Scientist: A phenylalanine on a strand of the target sits in the middle of this site. The target is a recombinase family protein from Streptomyces, and the binder is a 74-residue minibinder.

Target sequence: MAVYVLVTPGQDPAARLAAAQALASQQGWTVVTVTFDTTGPTDPATRPQLARLLGAVTRGDVQAIVAASRTDISPFDDQYLHVLDQLQARGGGLALACDETSL

Starting binder sequence: SIYRFIEDLEKEVRDKYKKYPNVKVDIDVEPDPEYGILPPMAFDFGPGSEVSAEEAIAQISSVFKKIQKYIENN

Predicted starting complex, target first:
């Protein structure tokens, strides 16, 4: 599992990282990497650490990404679903510490 | 300069984990003149590593605070 969050420049990522790690701990998932991007809610395709993690999923080094909420991926449905599709196509998955219901 | 500060900080953190063969620490320094500069940081560690995800998060928070303090003072 990879713990990943998105913050804006100057935002401390630790609280969001801790929320995602708490889910992984609760589920008994082994975390093999912890990272974040600082781009803010840009197109996920432009995020260097997310791109690196997608590559790790393809290689089988990481089984899934654990984030704090869907806003770590994108607040926009089309971008969010595209990342989910990329993860599924690479044999991976996405887990969110905060439920992605209608928000 | 802030780039030198971040490079020195990256070396400090890498040296702390150098004895753990499965641990990689990377701080990706990319300039952003408008918003300041918390570069992306990654801890890569294998299963059974002596470094926990909780420790990695604590180190990330420590790095963030040091960078913010440097920016405030310069």
């Amino acid at each position: 599992m990879a713990v990943y969050v998105l913050v804006t420049p100057g935002q401390d990522p630790a609280a969001r990282l801790a929320a995602a790690q708490a889910l992984a701990s609760q589920q008994g998932w082994t975390v093999v990497t912890v990272t974040f991007d600082t781009t803010g809610p840009t197109d996920p395709a432009t995020r260097p650490q997310l791109a690196r993690l997608l590559g790790a999923v393809t290689r089988g080094d990481v089984q899934a990404i654990v984030a704090a909420s869907r806003t770590d991926i994108s607040p926009f449905d089309d971008q969010y679903l595209h990342v989910l599709d990329q993860l599924q196509a690479r044999g991976g998955g996405l887990a969110l510490a905060c439920d992605e219901t209608s928000l | 300069s802030i780039y030198r500060f971040i490079e020195d900080l990256e070396k400090e953190v890498r040296d702390k984990y150098k004895k753990y063969p499965n641990v990689k620490v990377d701080i990706d320094v990319e300039p952003d003149p408008e918003y300041g500069i918390l570069p992306p940081m990654a801890f890569d560690f294998g299963p059974g590593s002596e470094v926990s995800a909780e420790e990695a998060i604590a180190q990330i928070s420590s790095v963030f605070k040091k960078i913010q303090k440097y920016i405030e003072n310069n």

How do they meet?

Colleague: The structures are computed, and every effect on binding is a judgment from a model's assessment of the interface, not a measurement. The binder's second strand pairs with the target strand carrying that phenylalanine, F36. Its second helix lies across target P13, L17, Q21 and F36.

Scientist: What does M to L at position 41 of the binder do?

Colleague: It ranks about level with the start, which remains the current lead. Either residue on this second strand rests against target F36 and hydrogen bonds to T35 through its backbone, so the two hydrophobic side chains seem interchangeable.

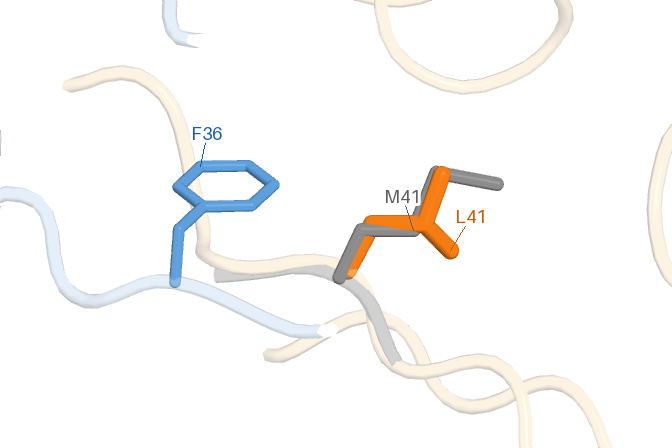
M to L at position 41, with the old side chain gray, the new one orange and target F36 blue. In every panel, a dashed line is a polar contact in that particular model; the text counts only contacts that most of the models share.

Scientist: And Q to M at position 68, in the second helix?

Colleague: Predicted affinity rises, making this the current lead. Both side chains only graze target G10. Binder G46 gains a backbone hydrogen bond with target V32 elsewhere, but the local contacts don't explain the improvement.

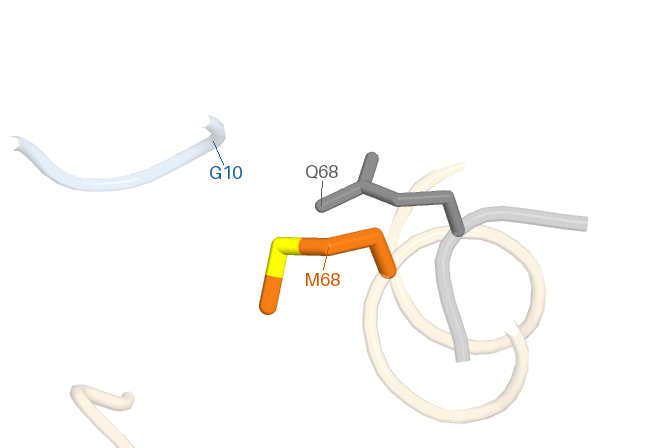
Q to M at position 68, near target G10.

Scientist: What about F to H at position 64, on the same helix?

Colleague: The ranking hardly moves, so F stays. It covers target G10 through P13, plus F36. Histidine gives up G10 and D12 but hydrogen bonds to the Q11 backbone, perhaps an even trade.

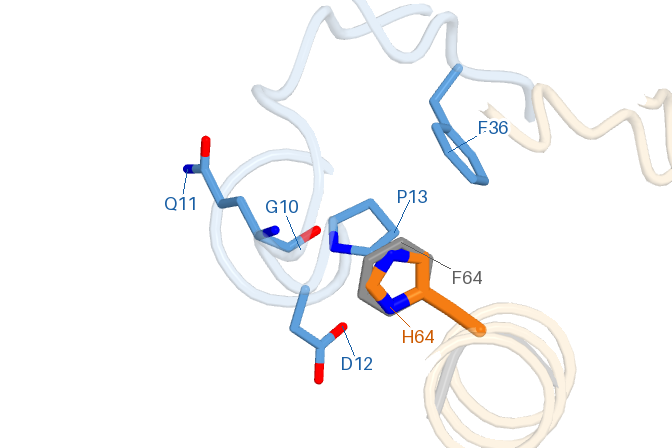
F to H at position 64, with target G10 through P13 and F36.

Scientist: How does G to F at position 46 fare?

Colleague: It performs about the same in silico and is not kept. This loop glycine pairs its backbone with target V32, whereas phenylalanine finds no lasting contact. Binder A56 also leaves target V34. Why these losses cost so little is unclear.

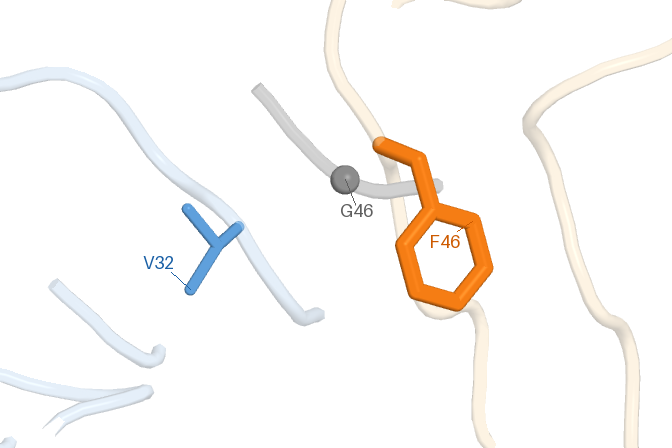
G to F at position 46, beside target V32.

Scientist: And P to Q at position 39, in the second strand?

Colleague: Predicted affinity holds steady, and proline stays. Both residues merely brush target F36 and T38, so the amide appears to add nothing useful.

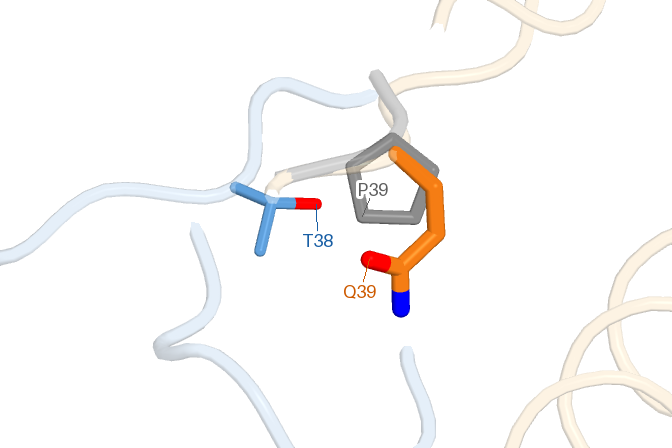
P to Q at position 39, beside target T38.

Scientist: What comes of D to E at position 26, in the first strand?

Colleague: The design ranks much as before, leaving the current lead in place. The longer acid exchanges a glancing contact with target Q49 for one with R52, without forming a salt bridge.

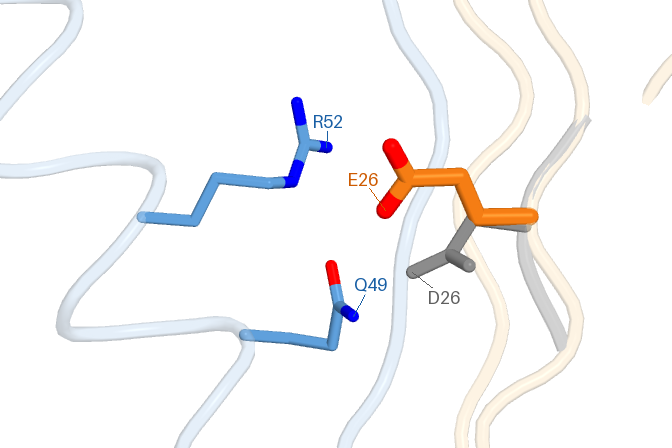
D to E at position 26, with target Q49 and R52.

Scientist: How about I to F at position 60, in the second helix?

Colleague: Expected binding is similar, so isoleucine remains. It sits against a hydrophobic patch of target L17, V34 and F36. The ring keeps V34 and F36 but loses L17, so extra bulk brings no evident benefit.

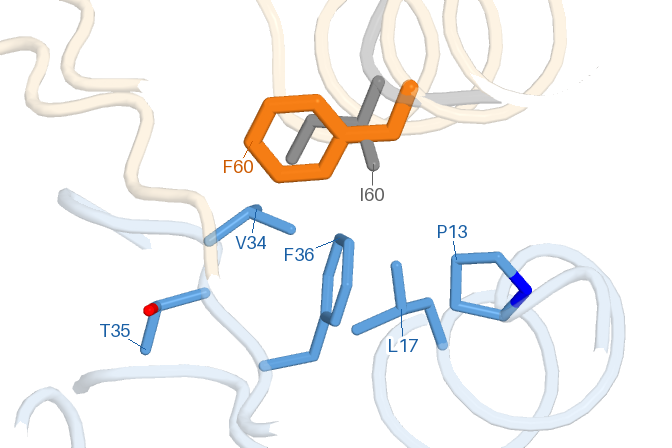
I to F at position 60, among target L17, V34 and F36.

Scientist: And E to M at position 54, earlier in that helix?

Colleague: That underperforms in silico and is dropped. Methionine settles against target Q21, which glutamate only skims in the current lead, but the backbone bond from binder G46 to target V32 disappears. That bond also vanishes without penalty in the position 46 edit, so the cause is uncertain.

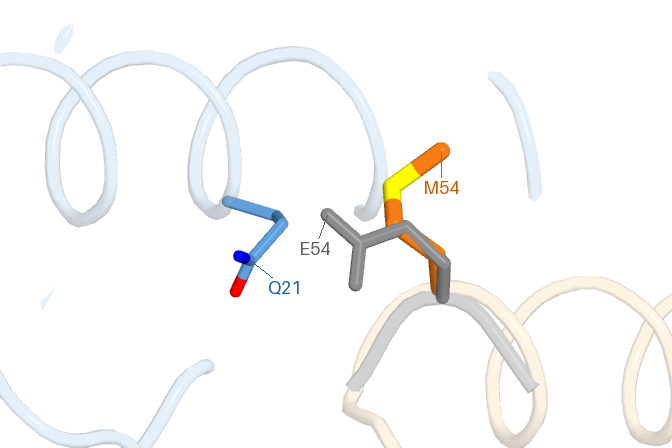
E to M at position 54, beside target Q21.

Scientist: What happens with P to N at position 40, in the second strand?

Colleague: It ranks far better and becomes the current lead, with M68 carried along. Proline lies against target P48. Asparagine keeps that contact and reaches target Q49, touching it and forming a hydrogen bond, as suits a pair of amides. Binder P39 now pairs its backbone with target T38 and rests on F36, while binder Y35 meets target G40. The new side-chain bond and a better seated strand plausibly both help.

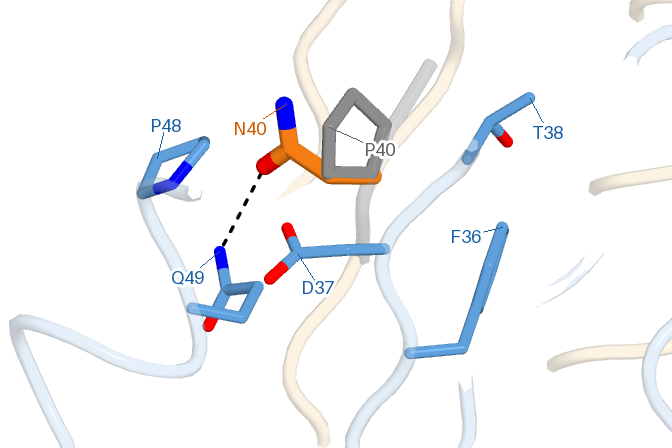
P to N at position 40, with target F36, T38, P48 and Q49.

Scientist: And S to P at position 61, in the second helix?

Colleague: This is expected to be a weaker binder than the current lead, so serine stays. Its hydrogen bond to target D12 gives way to contact with A14, and other contacts shift, with binder I57 leaving target A14. Proline lacks a backbone NH and may also distort the helix.

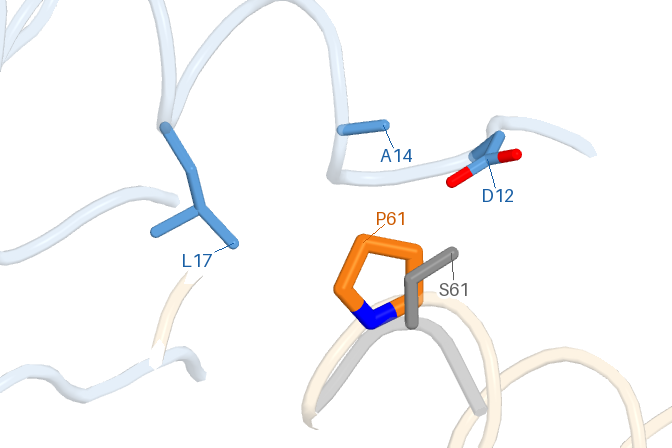
S to P at position 61, with target D12, A14 and L17.

Scientist: What does F to H at position 64 do now that binder N40 is present?

Colleague: Predicted affinity is again about unchanged, and F is retained. Histidine loses target G10, adds F36 and bonds to the Q11 backbone, while still covering Q11 through P13. This target loop seems to accept either ring.

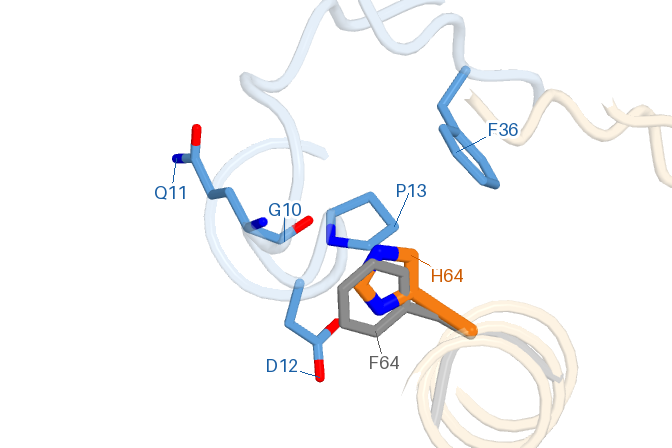
F to H at position 64, alongside target G10 through P13 and F36.

Scientist: How does E to R at position 30, in the first strand, turn out?

Colleague: It roughly ties with the current lead and is set aside. Glutamate leans on target P48, while arginine instead hydrogen bonds to the T46 backbone. One interaction may offset the other.

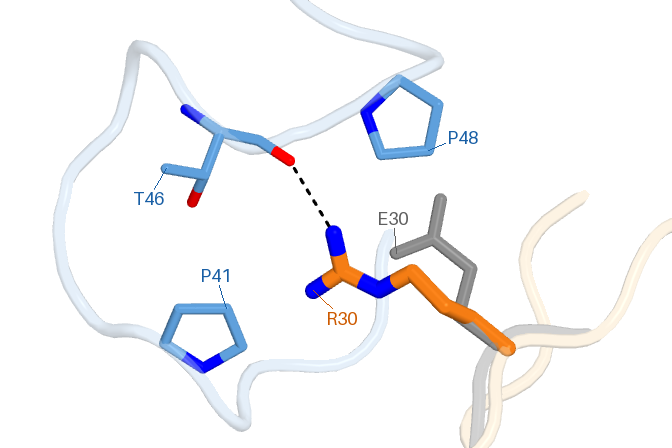
E to R at position 30, with target P41, T46 and P48.

Scientist: And F to L at position 43, in the second strand?

Colleague: There is little change in rank, so F remains. Both residues bond to target T33 and V34 through the backbone, which needs no ring. Elsewhere, binder D26 bonds to target Q49 and binder A42 meets target T35, while binder E30 leaves target P48.

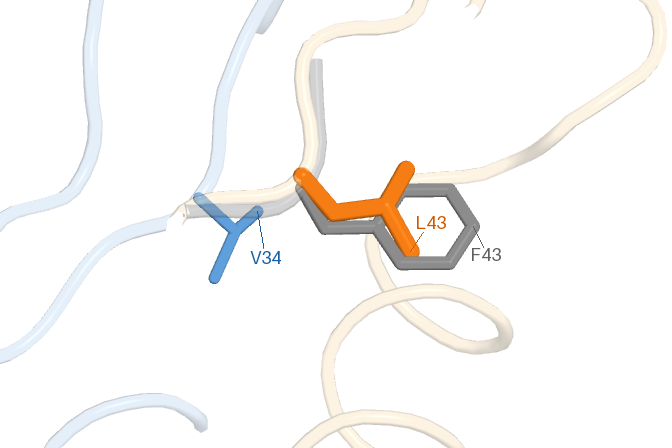
F to L at position 43, beside target V34.

Scientist: What about N to Y at position 40?

Colleague: Predicted affinity falls sharply, and asparagine stays. Tyrosine still touches target Q49 but loses the hydrogen bond and the P48 contact. Binder E30, Y35 and L38 lose contacts too, despite gains at M41 and E54. The ring may be too large to let this strand sit properly.

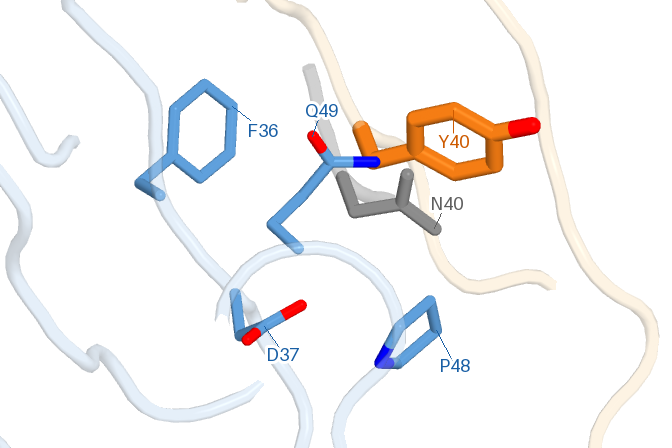
N to Y at position 40, with target F36, D37, P48 and Q49.

Scientist: And a step with N to M at position 40?

Colleague: It ranks worse than the current lead and is discarded. Methionine keeps target P48 but loses Q49 entirely. Binder E30, L38 and P39 shed contacts, while M41 and E54 again gain some. Proline, tyrosine and methionine all lack the bond to target Q49, which suggests that it matters.

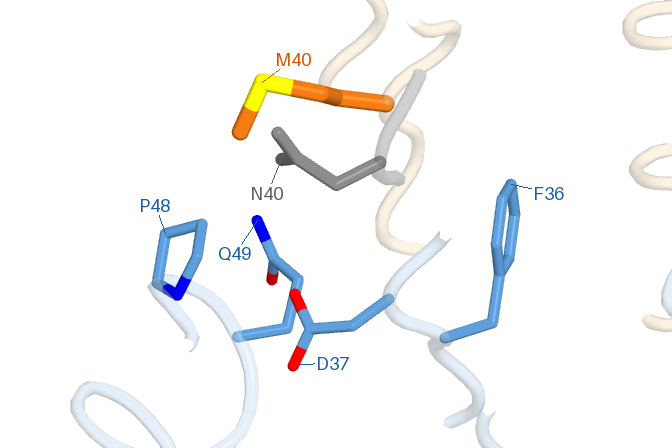
N to M at position 40, with target F36, D37, P48 and Q49.

Scientist: What does F to K at position 64 give?

Colleague: A comparable result in silico, so the current lead stands. Lysine trades the ring's coverage of target G10 through D12 for V7 and F36, keeps P13, and bonds to the P9 and Q11 backbones. Binder K65 gains a salt bridge to target D12, but binder Y35 and L38 leave target P9. The gains and losses appear to balance.

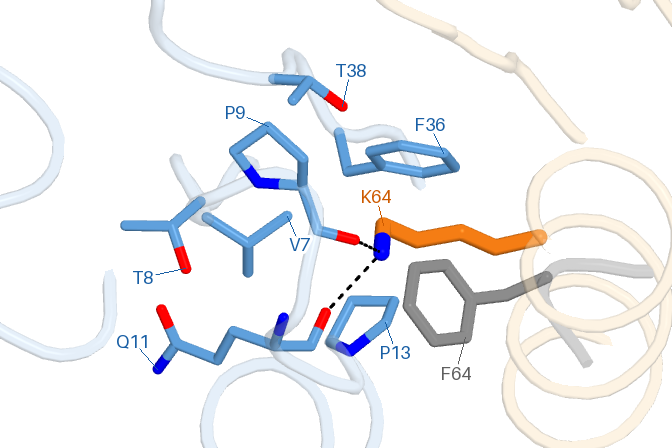
F to K at position 64, with target V7, P9, Q11, P13 and F36.

Scientist: And F to R at position 43?

Colleague: The prediction is a weaker binder, and F is kept. The backbone bonds to target T33 and V34 persist, and the same gains appear as with leucine, but binder D44 no longer rests against target T33. That loss, or a positive charge beside binder D44's salt bridge to target R52, might be responsible.

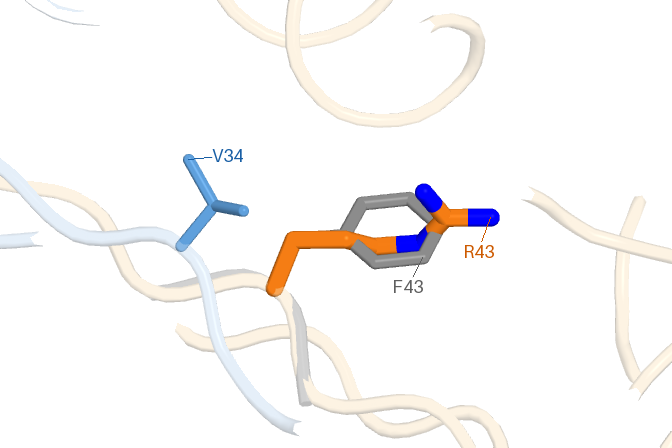
F to R at position 43, beside target V34.

Scientist: Which design comes out best overall?

Colleague: The one combining Q to M at position 68 with P to N at position 40. It ranks far better than the start, and its interface is predicted with confidence.

Its sequence: SIYRFIEDLEKEVRDKYKKYPNVKVDIDVEPDPEYGILPNMAFDFGPGSEVSAEEAIAQISSVFKKIMKYIENN

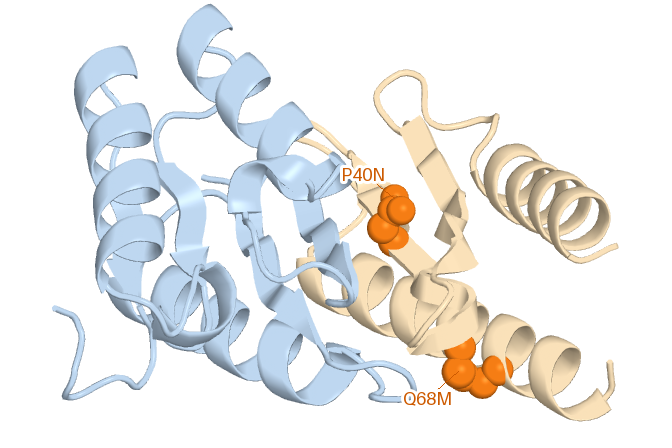
The whole final complex, with the target pale blue, the binder pale orange and binder N40 and M68 as orange spheres.

Scientist: So what does this target want from a binder?

Colleague: The predictions favor backbone pairing along target V32 to T38, supplied by binder P39, M41, F43, F45 and G46. Hydrophobic side chains flank it: binder M41 and I60 cover target F36, binder F45 covers target V31 through V34, and binder I57 meets target A14, L17 and Q21.

They also favor well placed small polar residues, most clearly asparagine at binder position 40, facing target Q49. Binder S61 bonds to target D12, and binder D44 pairs with target R52. Methionine is preferred over glutamine at 68, for unclear reasons. Position 64 accepts F, H or K, and leucine serves at 41 or 43.

In the binder, the predictions argue against tyrosine, methionine or proline at 40, proline at 61, arginine at 43 and methionine at 54.